# An antibody Fv against a Solitalea ferredoxin subunit

The antibody covers a surface of short strands and loops, with acidic residues on one side, exposed basic residues around the edges and a hydrophobic patch between them. The target is a Solitalea protein annotated as the ferredoxin subunit of nitrite reductase and ring-hydroxylating dioxygenase. All structures and effects described here are computed from models of the interface, not measured.

Target sequence: MAVKWYKLEGINWIEQDNRNYSLAFQKIGSAKICLLKRGDAIDAFQNKCPHAGGSLSEGWVENDSIVCPVHRHKFDIKNGRETTEQGNCIRIYPVKIIDADLFIGLPVSYLNPINWFK

Starting antibody: VH: EVQLVESGGDLVKPGGSLKLSCAASGFSFEYYEMSWVRQTPDKRLEWVATISSSGSSTYYPDTVKGRFTISRDNAKNTLYLQMSSLKSEDTAMYYCTRLMSYSVSLSGAMAYWGQGTSVTVSS VL: NIMMTQSPSSLAVSAGEKVTMNCKSSQSLASPWSVVESLAWYQQKPGQSPKLLIYWVSERASGVPDRFTGSGSGTDFTLTISSVQTEDLAVYYCHQSNPDSPPTFGGGTKLEIK

Co-folded model of the target and the binder:
């Protein structure tokens, strides 16, 4: 699947009190994305919890999982698989840092019909 | 700057045990998955073990499962490999590796590698 | 397990020449869980540890010159060096980390400079 790289600007990082990580929400076209920063590590994944539609950027982190605030479904931050045995997945997006700028890779067909002509 | 420094490699006899260590610095160790990769004398690279950021999940190939244990101490920024029931085919240079931030199950690309520590299993 | 086969096993070229080396997986590396294929290339210069060169098929790691290009999809992947430099003497390894399979490496391609 081809991806297009987007520079992320104006990220509103919400620091998680005494947990030493931050969450942010980003919308790029129709894509709604949760960002997680832990030290110098950055992870990006779909924001919508597949179970009941909760916002993962409003949840919290336990060990290696993001926890949905609605029904506490847990998803592995690195592989997106649900650890609470519901069988759901969240999509994980690639990120890269170039000269301190953060970029996210999103599927071409996922974002914008205009990108179909590149 | 990211640094990974392995230690604990030695000459051991078949059936012996050895514990490798990897001291990590220059990054937030507790938020990265880590792996051990070995390079055998014929220069082939083999994945040996992966551990999740928290240490709650560990993964091994069948060739070492039950004999090797990966672990980490996030307070000391140290990765470990406990090896037991060593065989001559375990002879290799053992590298500590840090995975990229983006990872999809088991491991991603290994962005940083240590200098390696040499393990020789010989009678 | 996914077997990774590299070819050729070795080659020798003059500085300035274009080099192409191949990596083939025994199964498709496409995954419904990832927007990218987890295929990487490593460079190992004599007496050194491996160094990440390319990840996600075609993305250069930080500090990697643009003469290194990764391409491919599915089961067939290529590393190309557009104009080989003397410092490119190394063994090059491909590596898959498909999320549903143990990570495996290719056997390497040794590049020598005449």
């Amino acid at each position: 699947m081809a991806v297009k790289w987007y520079k992320l600007e104006g990220i509103n990082w919400i620091e998680q009190d005494n947990r030493n990580y931050s969450l942010a929400f980003q919308k790029i076209g129709s894509a709604k994305i949760c960002l997680l920063k832990r030290g110098d590590a950055i992870d990006a994944f779909q924001n919508k919890c597949p179970h009941a539609g909760g916002s993962l950027s409003e949840g919290w982190v336990e060990n290696d999982s993001i926890v949905c605030p609605v029904h506490r479904h847990k998803f592995d931050i690195k592989n997106g698989r649900e650890t609470t045995e519901q069988g759901n997945c969240i999509r994980i997006y690639p990120v890269k840092i170039i000269d301190a700028d953060l970029f996210i890779g999103l599927p071409v067909s996922y974002l914008n019909p205009i990108n179909w002509f590149k | 700057e990211v640094q990974l420094v392995e230690s604990g490699g030695d000459l051991v006899k078949p059936g012996g045990s050895l514990k490798l260590s990897c001291a990590a610095s220059g990054f937030s160790f507790e938020y990265y998955e880590m792996s051990w990769v070995r390079q055998t004398p014929d220069k082939r690279l083999e994945w040996v073990a992966t551990i999740s950021s928290s240490g709650s999940s560990t993964y091994y190939p069948d060739t070492v499962k039950g004999r090797f244990t990966i672990s980490r101490d996030n307070a000391k920024n140290t990765l470990y490999l406990q090896m037991s029931s060593l065989k001559s085919e375990d002879t290799a240079m053992y590298y500590c590796t840090r995975l990229m931030s983006y990872s999809v199950s088991l491991s991603g690309a290994m962005a940083y590698w240590g200098q390696g520590t040499s393990v020789t299993v010989s009678s | 397990n996914i077997m990774m086969t590299q070819s050729p096993s070795s080659l020798a070229v003059s500085a300035g020449e274009k080099v192409t080396m191949n990596c083939k997986s025994s199964q498709s590396l496409a995954s419904p869980w990832s927007v990218v294929e987890s295929l990487a290339w490593y460079q190992q210069k004599p007496g050194q540890s491996p160094k990440l060169l390319i990840y996600w098929v075609s993305e250069r790691a930080s500090g990697v010159p643009d003469r290194f290009t990764g391409s491919g999809s599915g089961t067939d992947f290529t590393l190309t060096i557009s104009s080989v430099q003397t410092e490119d003497l190394a063994v090059y390894y491909c590596h898959q980390s498909n999320p549903d399979s143990p990570p495996t490496f290719g056997g390497g391609t040794k590049l020598e400079i005449k």

Numbering is sequential along each chain, and antibody residues are marked VH or VL. Initially, VH meets target Asp40, Asp64 and Lys78, while VL covers target Val3, Trp5 and Pro94 and forms salt bridges with target Arg81 and Lys96. Each variant is compared with the parent sequence, the best design so far, which stays unchanged unless stated.

## CDR-H1 and CDR-H3

Changing VH Phe27 to Asn, Ser28 to Arg, Ser101 to Gln and Ser105 to His gives a large predicted loss. In the parent, VH Ser28 hydrogen-bonds to the backbone of target Asp40, and the VH Ser101 backbone to target Lys78. Larger side chains may crowd these sites, but the variant has no reliable pose to check.

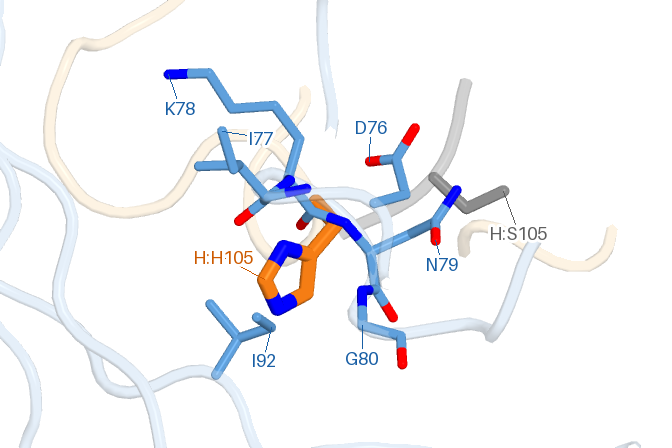
VH Ser105 to His, overlaid on the parent pose near target Lys78 and Asn79, with the old side chain gray, the new one orange and target residues blue. In every panel, a dashed line is a polar contact in that particular model; only those that persist from model to model count as bonds in the text.

With VH Ser28 to Asn, Glu33 to Pro and Tyr102 to Phe, plus VL Tyr55 to Arg, predicted affinity is far lower. The model cannot place this antibody confidently. Proline may distort the loop where VH Glu33 rested against target Lys78, and VL Arg55 would bring positive charge near target Lys96.

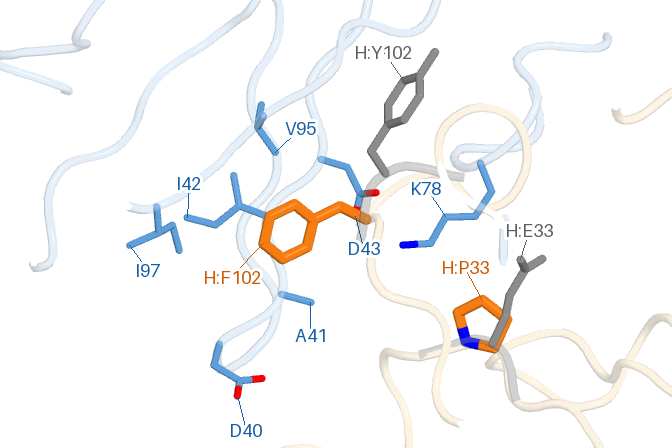
VH Tyr102 to Phe and Glu33 to Pro, overlaid on the parent pose near target Ile42, Lys78 and Val95.

## CDR-L1 and CDR-H2

The variant with VL Ser31 to Asn, Val36 to Ala and Ser58 to Asp ranks worse. Its pose is uncertain. Neither serine had a steady contact, whereas VL Val36 lay against target Val3, so the smaller alanine may give up useful hydrophobic contact.

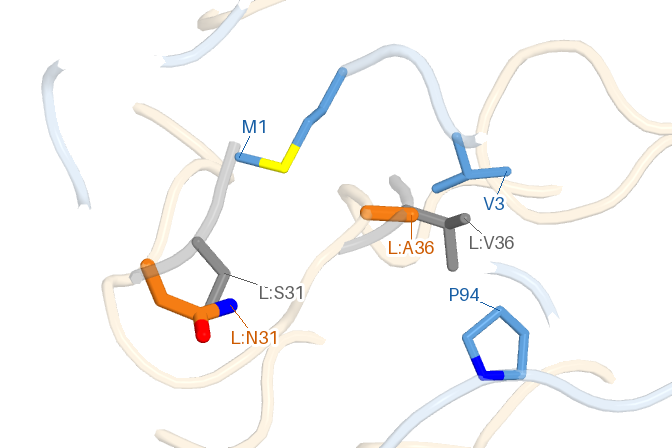
VL Val36 to Ala and Ser31 to Asn, with target Met1, Val3 and Pro94.

VH Tyr32 to Asn and Ser54 to Val, together with VL Pro32 to Tyr, make a poorer predicted binder. No dependable pose emerges. Valine lacks the hydroxyl that VH Ser54 offered target Asp64, and asparagine lacks the ring that VH Tyr32 laid against target Asp40 and Ala41.

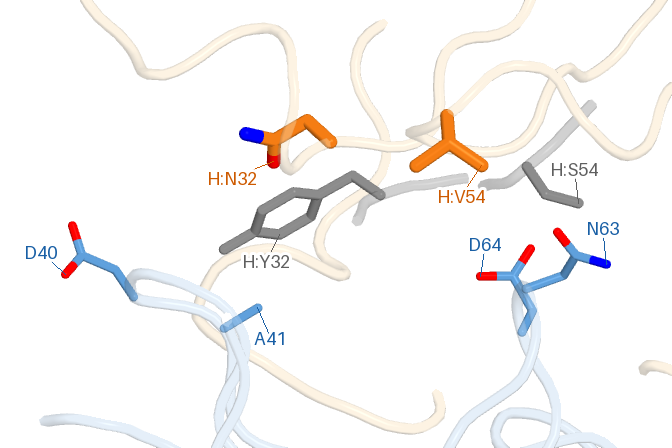
VH Ser54 to Val and Tyr32 to Asn, with target Asp40, Ala41, Asn63 and Asp64.

Combining VH Tyr31 to Phe, VH Ser54 to Glu and VL Val35 to Thr ranks far worse. The binding geometry is unresolved, but two penalties are plausible. VH Glu54 would face the like charge of target Asp64, and VL Thr35 adds polarity where valine nestled among target Val3, Arg91, Pro94 and Pro107.

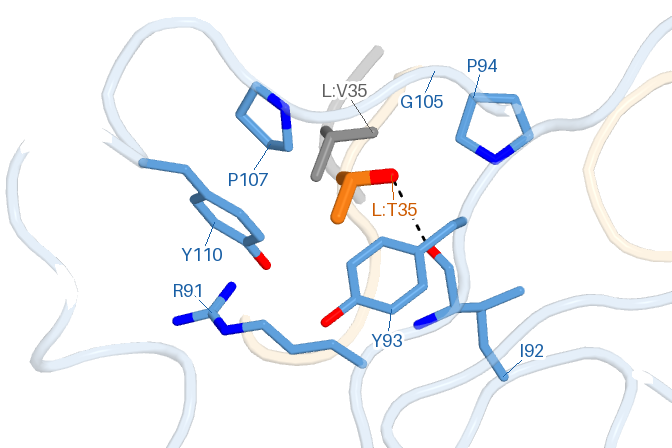
VL Val35 to Thr, with target Arg91, Pro94 and Pro107.

## Around target Asp40 and Lys96

VH Tyr32 to His, with VL Ser58 to Asp and Glu59 to Asp, makes a better predicted binder. VH His32 keeps the hydrogen bond to target Asp40 and the contact with Ala41. VL Asp59 retains the salt bridge to target Lys96 but no longer reaches Trp5, and VL Asp58 has no steady partner.

Elsewhere, VL Val35 picks up target Met1, while VH Ser53 loses its bond to target Asp64 and VL Trp33 leaves target Arg81. These contacts do not readily explain the gain. All three substitutions enter the parent sequence.

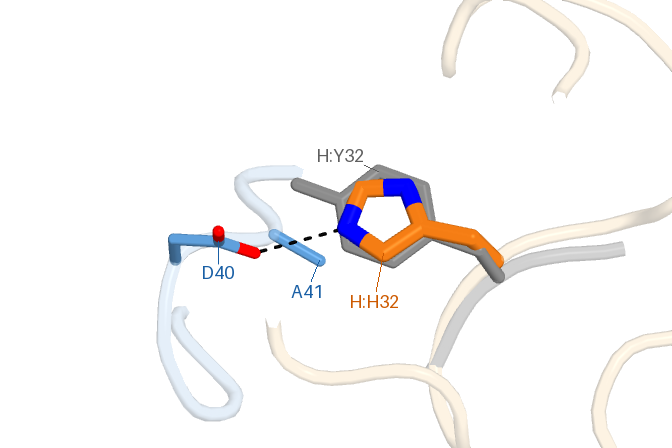
VH Tyr32 to His, with target Asp40 and Ala41.

Returning VH His32 to Tyr while changing VL Val36 to Pro and Asp59 to Gln gives a predicted loss. VH Tyr32 still bonds to target Asp40, and VL Pro36 sits against target Val3, but VL Val35 loses target Pro94. Neutral VL Gln59 hydrogen-bonds to target Trp5 and Lys96, which may not compensate for the missing salt bridge.

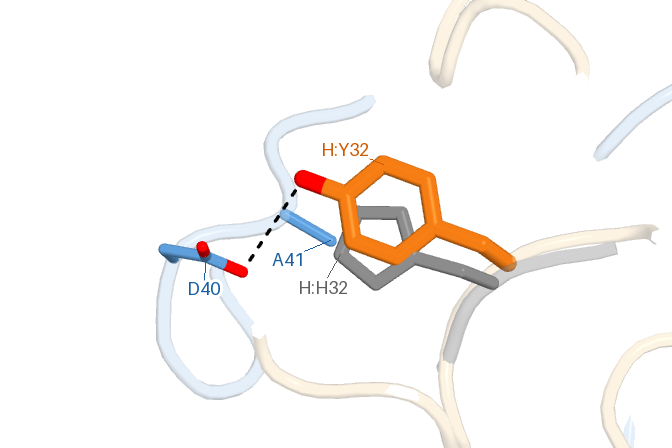
VH His32 to Tyr, with target Asp40 and Ala41.

## Around target Asn79 and Ile92

Predicted affinity is lower with VH Glu33 to Asp, VH Val104 to Ile and VL Ser34 to Phe. VL Phe34 reaches target Asn79 and Ile92, where serine only grazed Met1, and VH Ser53 bonds to target Asp64. However, the shorter VH Asp33 largely withdraws from target Lys78, a possible cost, and VH Ile104 adds no firm contact.

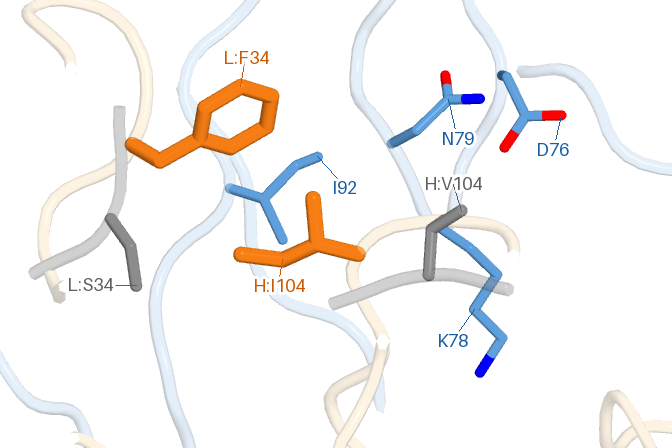
VH Val104 to Ile and VL Ser34 to Phe, with target Lys78, Asn79 and Ile92.

VH Met100 to Pro, combined with VL Ser31 to Asn, Ser34 to Tyr and Asp59 to Glu, gives a large predicted gain. VL Tyr34 lies against target Ile92 and hydrogen-bonds to the backbone of Asn79, a pairing that suits an aromatic ring tipped with a hydroxyl. The longer VL Glu59 adds packing to its salt bridge with target Lys96. VH Ser28 and Tyr31 also gain contact around target Gly39.

VH Pro100 and VL Asn31 have no steady contacts, although proline might stiffen CDR-H3. No single substitution can be credited, and all four pass into the parent sequence.

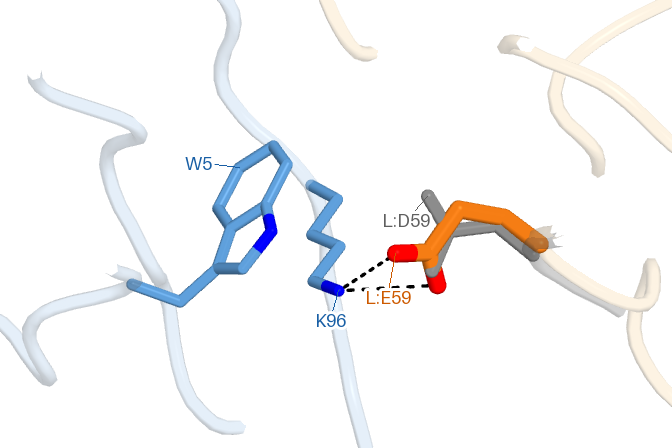
VL Asp59 to Glu, with target Trp5 and Lys96.

## The heavy-chain loops from target Arg38 to Ile97

The variant carrying VH Ser54 to Asn, VH Ser105 to Glu and VL Val36 to Pro is a far poorer predicted binder. It finds no trustworthy pose. In this parent, VH Ser105 hydrogen-bonds to target Asp40, which would probably repel glutamate. The other substitutions alter residues touching target Asp64, Val3 and Pro94.

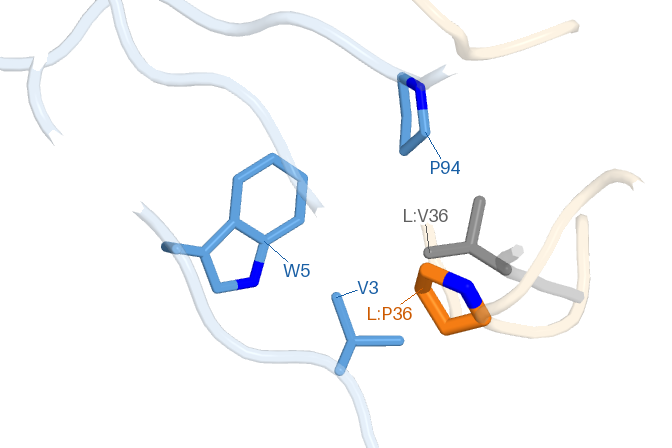
VL Val36 to Pro, overlaid on the parent pose near target Val3, Trp5 and Pro94.

VH Tyr31 to Phe, Ser52 to Ala and Ser107 to Pro, plus VL Pro32 to Ser, rank worse. VH Phe31 preserves contact with target Arg38 and Gly39, VL Ser32 keeps the backbone bond to target Arg91, and VH Pro107 only brushes target Ile97. The likeliest cost is the bond from VH Ser52 to target Asp64, which alanine cannot make, although VH Ser53 gains one. Packing on target Gly39 by VH Ser28 and on target Lys96 by VL Glu59 also disappears.

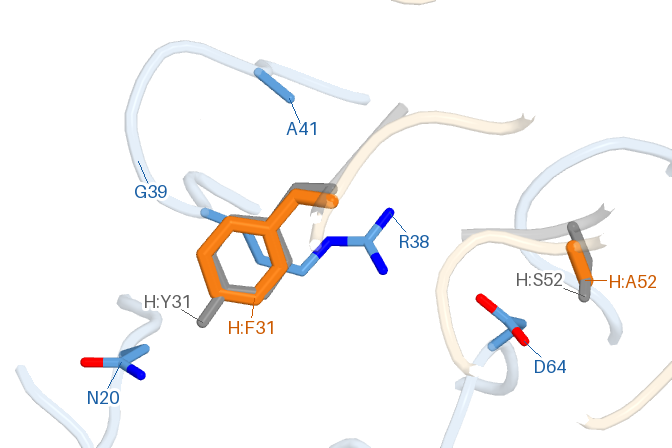
VH Tyr31 to Phe and Ser52 to Ala, with target Arg38, Gly39 and Asp64.

A large predicted loss follows VH Tyr31 to Gln, Ser103 to Pro and Ser107 to Gly, with VL Tyr55 to Asp. The modelled placement is unreliable. VH Ser103 hydrogen-bonded to target Asp43 and Lys78, and proline, with neither a hydroxyl nor a backbone NH, is probably a poor substitute.

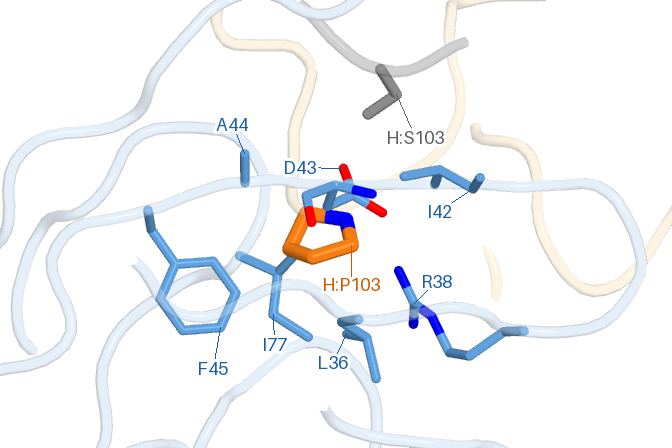
VH Ser103 to Pro, overlaid on the parent pose near target Ile42 and Asp43.

Changing VH Tyr31 to Lys, Glu33 to Asn, Tyr102 to Asp and Leu106 to Tyr leaves predicted affinity far lower. Only the parent's contacts offer clues, since the new pose is uncertain. VH Tyr102 covered target Ile92, Tyr93 and Pro94, a surface ill suited to a small charged group. VH Leu106 fitted against target Ile42 and Ile97, where tyrosine may be too bulky.

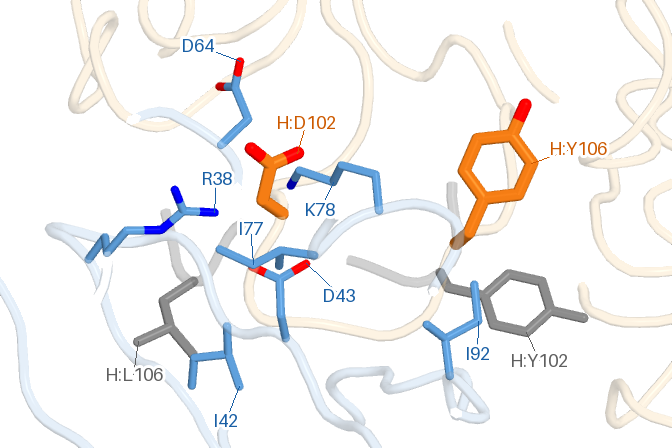
VH Leu106 to Tyr and Tyr102 to Asp, overlaid on the parent pose near target Ile42, Asp43 and Ile92.

## The rim of the interface

With VH Tyr31 to Asn and Ser54 to Tyr, plus VL Tyr55 to His and Asp100 to Tyr, the antibody ranks far worse. VH Asn31 bonds to the backbone of target Arg38 but leaves Gly39, and VH Ser28 loses contacts with target Gly39 and Asp40. VH Tyr54 trades a side-chain bond to target Asp64 for packing, while VL His55 has no steady contact. VL Tyr100 bonds to the backbone of target Asn79 but forfeits the Arg81 salt bridge. The new contacts apparently cannot replace those lost.

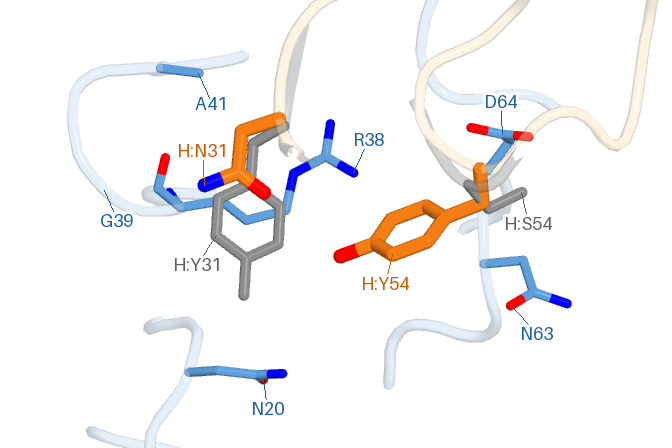
VH Tyr31 to Asn and Ser54 to Tyr, with target Arg38, Gly39, Asn63 and Asp64.

VH Tyr31 to Glu and Leu106 to Arg, with VL Pro99 to Phe, make a much poorer predicted binder. No convincing pose results. VH Arg106 would bring charge to hydrophobic target Ile42 and Ile97, and VL Phe99 may overfill the space proline occupied beside target Asn79 and Ile92.

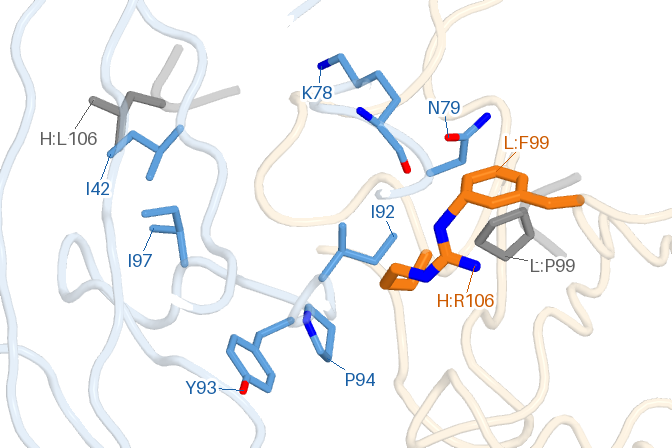
VH Leu106 to Arg and VL Pro99 to Phe, overlaid on the parent pose near target Ile42, Asn79, Ile92 and Ile97.

Predicted affinity falls with VH Ser28 to Asn, Ser53 to Tyr and Met110 to Val, plus VL Tyr34 to Thr. VH Tyr53 gains contacts with target Arg38, Asn63 and Asp64, and VH Val110 has no steady partner. However, VH Asn28 loses the hydrogen bonds to target Asp40, and VL Thr34 reaches neither target Asn79 nor Ile92. These losses probably outweigh the additions.

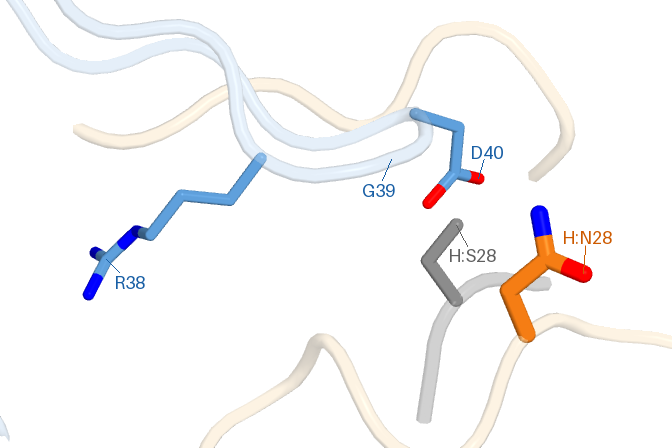
VH Ser28 to Asn, with target Arg38, Gly39 and Asp40.

## What this surface asks of a binder

The best design ranks far better than the start and has a confidently predicted interface. It differs by VH His32 and Pro100 and VL Asn31, Tyr34 and Asp58.

Final antibody: VH: EVQLVESGGDLVKPGGSLKLSCAASGFSFEYHEMSWVRQTPDKRLEWVATISSSGSSTYYPDTVKGRFTISRDNAKNTLYLQMSSLKSEDTAMYYCTRLPSYSVSLSGAMAYWGQGTSVTVSS VL: NIMMTQSPSSLAVSAGEKVTMNCKSSQSLANPWYVVESLAWYQQKPGQSPKLLIYWVDERASGVPDRFTGSGSGTDFTLTISSVQTEDLAVYYCHQSNPDSPPTFGGGTKLEIK

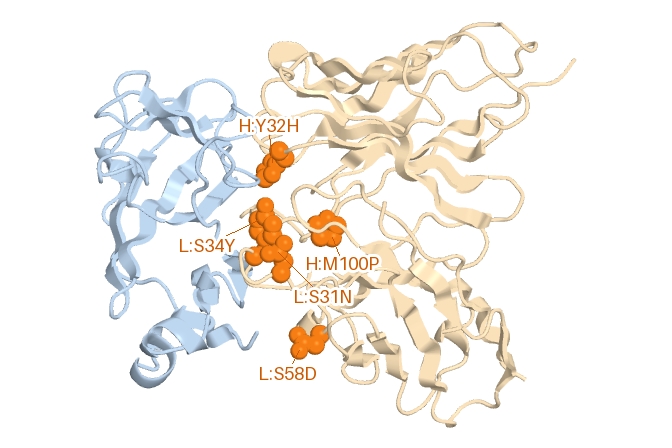
The whole final complex, with the target pale blue, the antibody pale orange and side chains that differ from the start as orange spheres.

Because substitutions came in groups, preferences at individual positions remain inferences. The predictions favor small hydrogen-bonding side chains at the target's aspartates: VH Ser28, His32 and Ser105 at Asp40, VH Ser103 at Asp43, and the CDR-H2 serines at Asp64. They favor acidic partners for target Lys96 and Arg81, supplied by VL Glu59 and Asp100.

The hydrophobic surface is best matched in the models by VH Val104 and Leu106 at target Ile42 and Ile97, and by VH Tyr102 and VL Val35, Val36 and Trp56 around target Pro94. CDR-H3 also makes backbone-to-backbone bonds with target Asp40, Ile42 and Val95. Rings suit VH 31, beside target Arg38, and VL 34, where tyrosine both covers target Ile92 and bonds to Asn79.

The predictions argue against placing acids opposite the target's aspartates, putting charge on its hydrophobic patches, giving up either salt bridge, or replacing the contacting serines with bulky or nonpolar residues.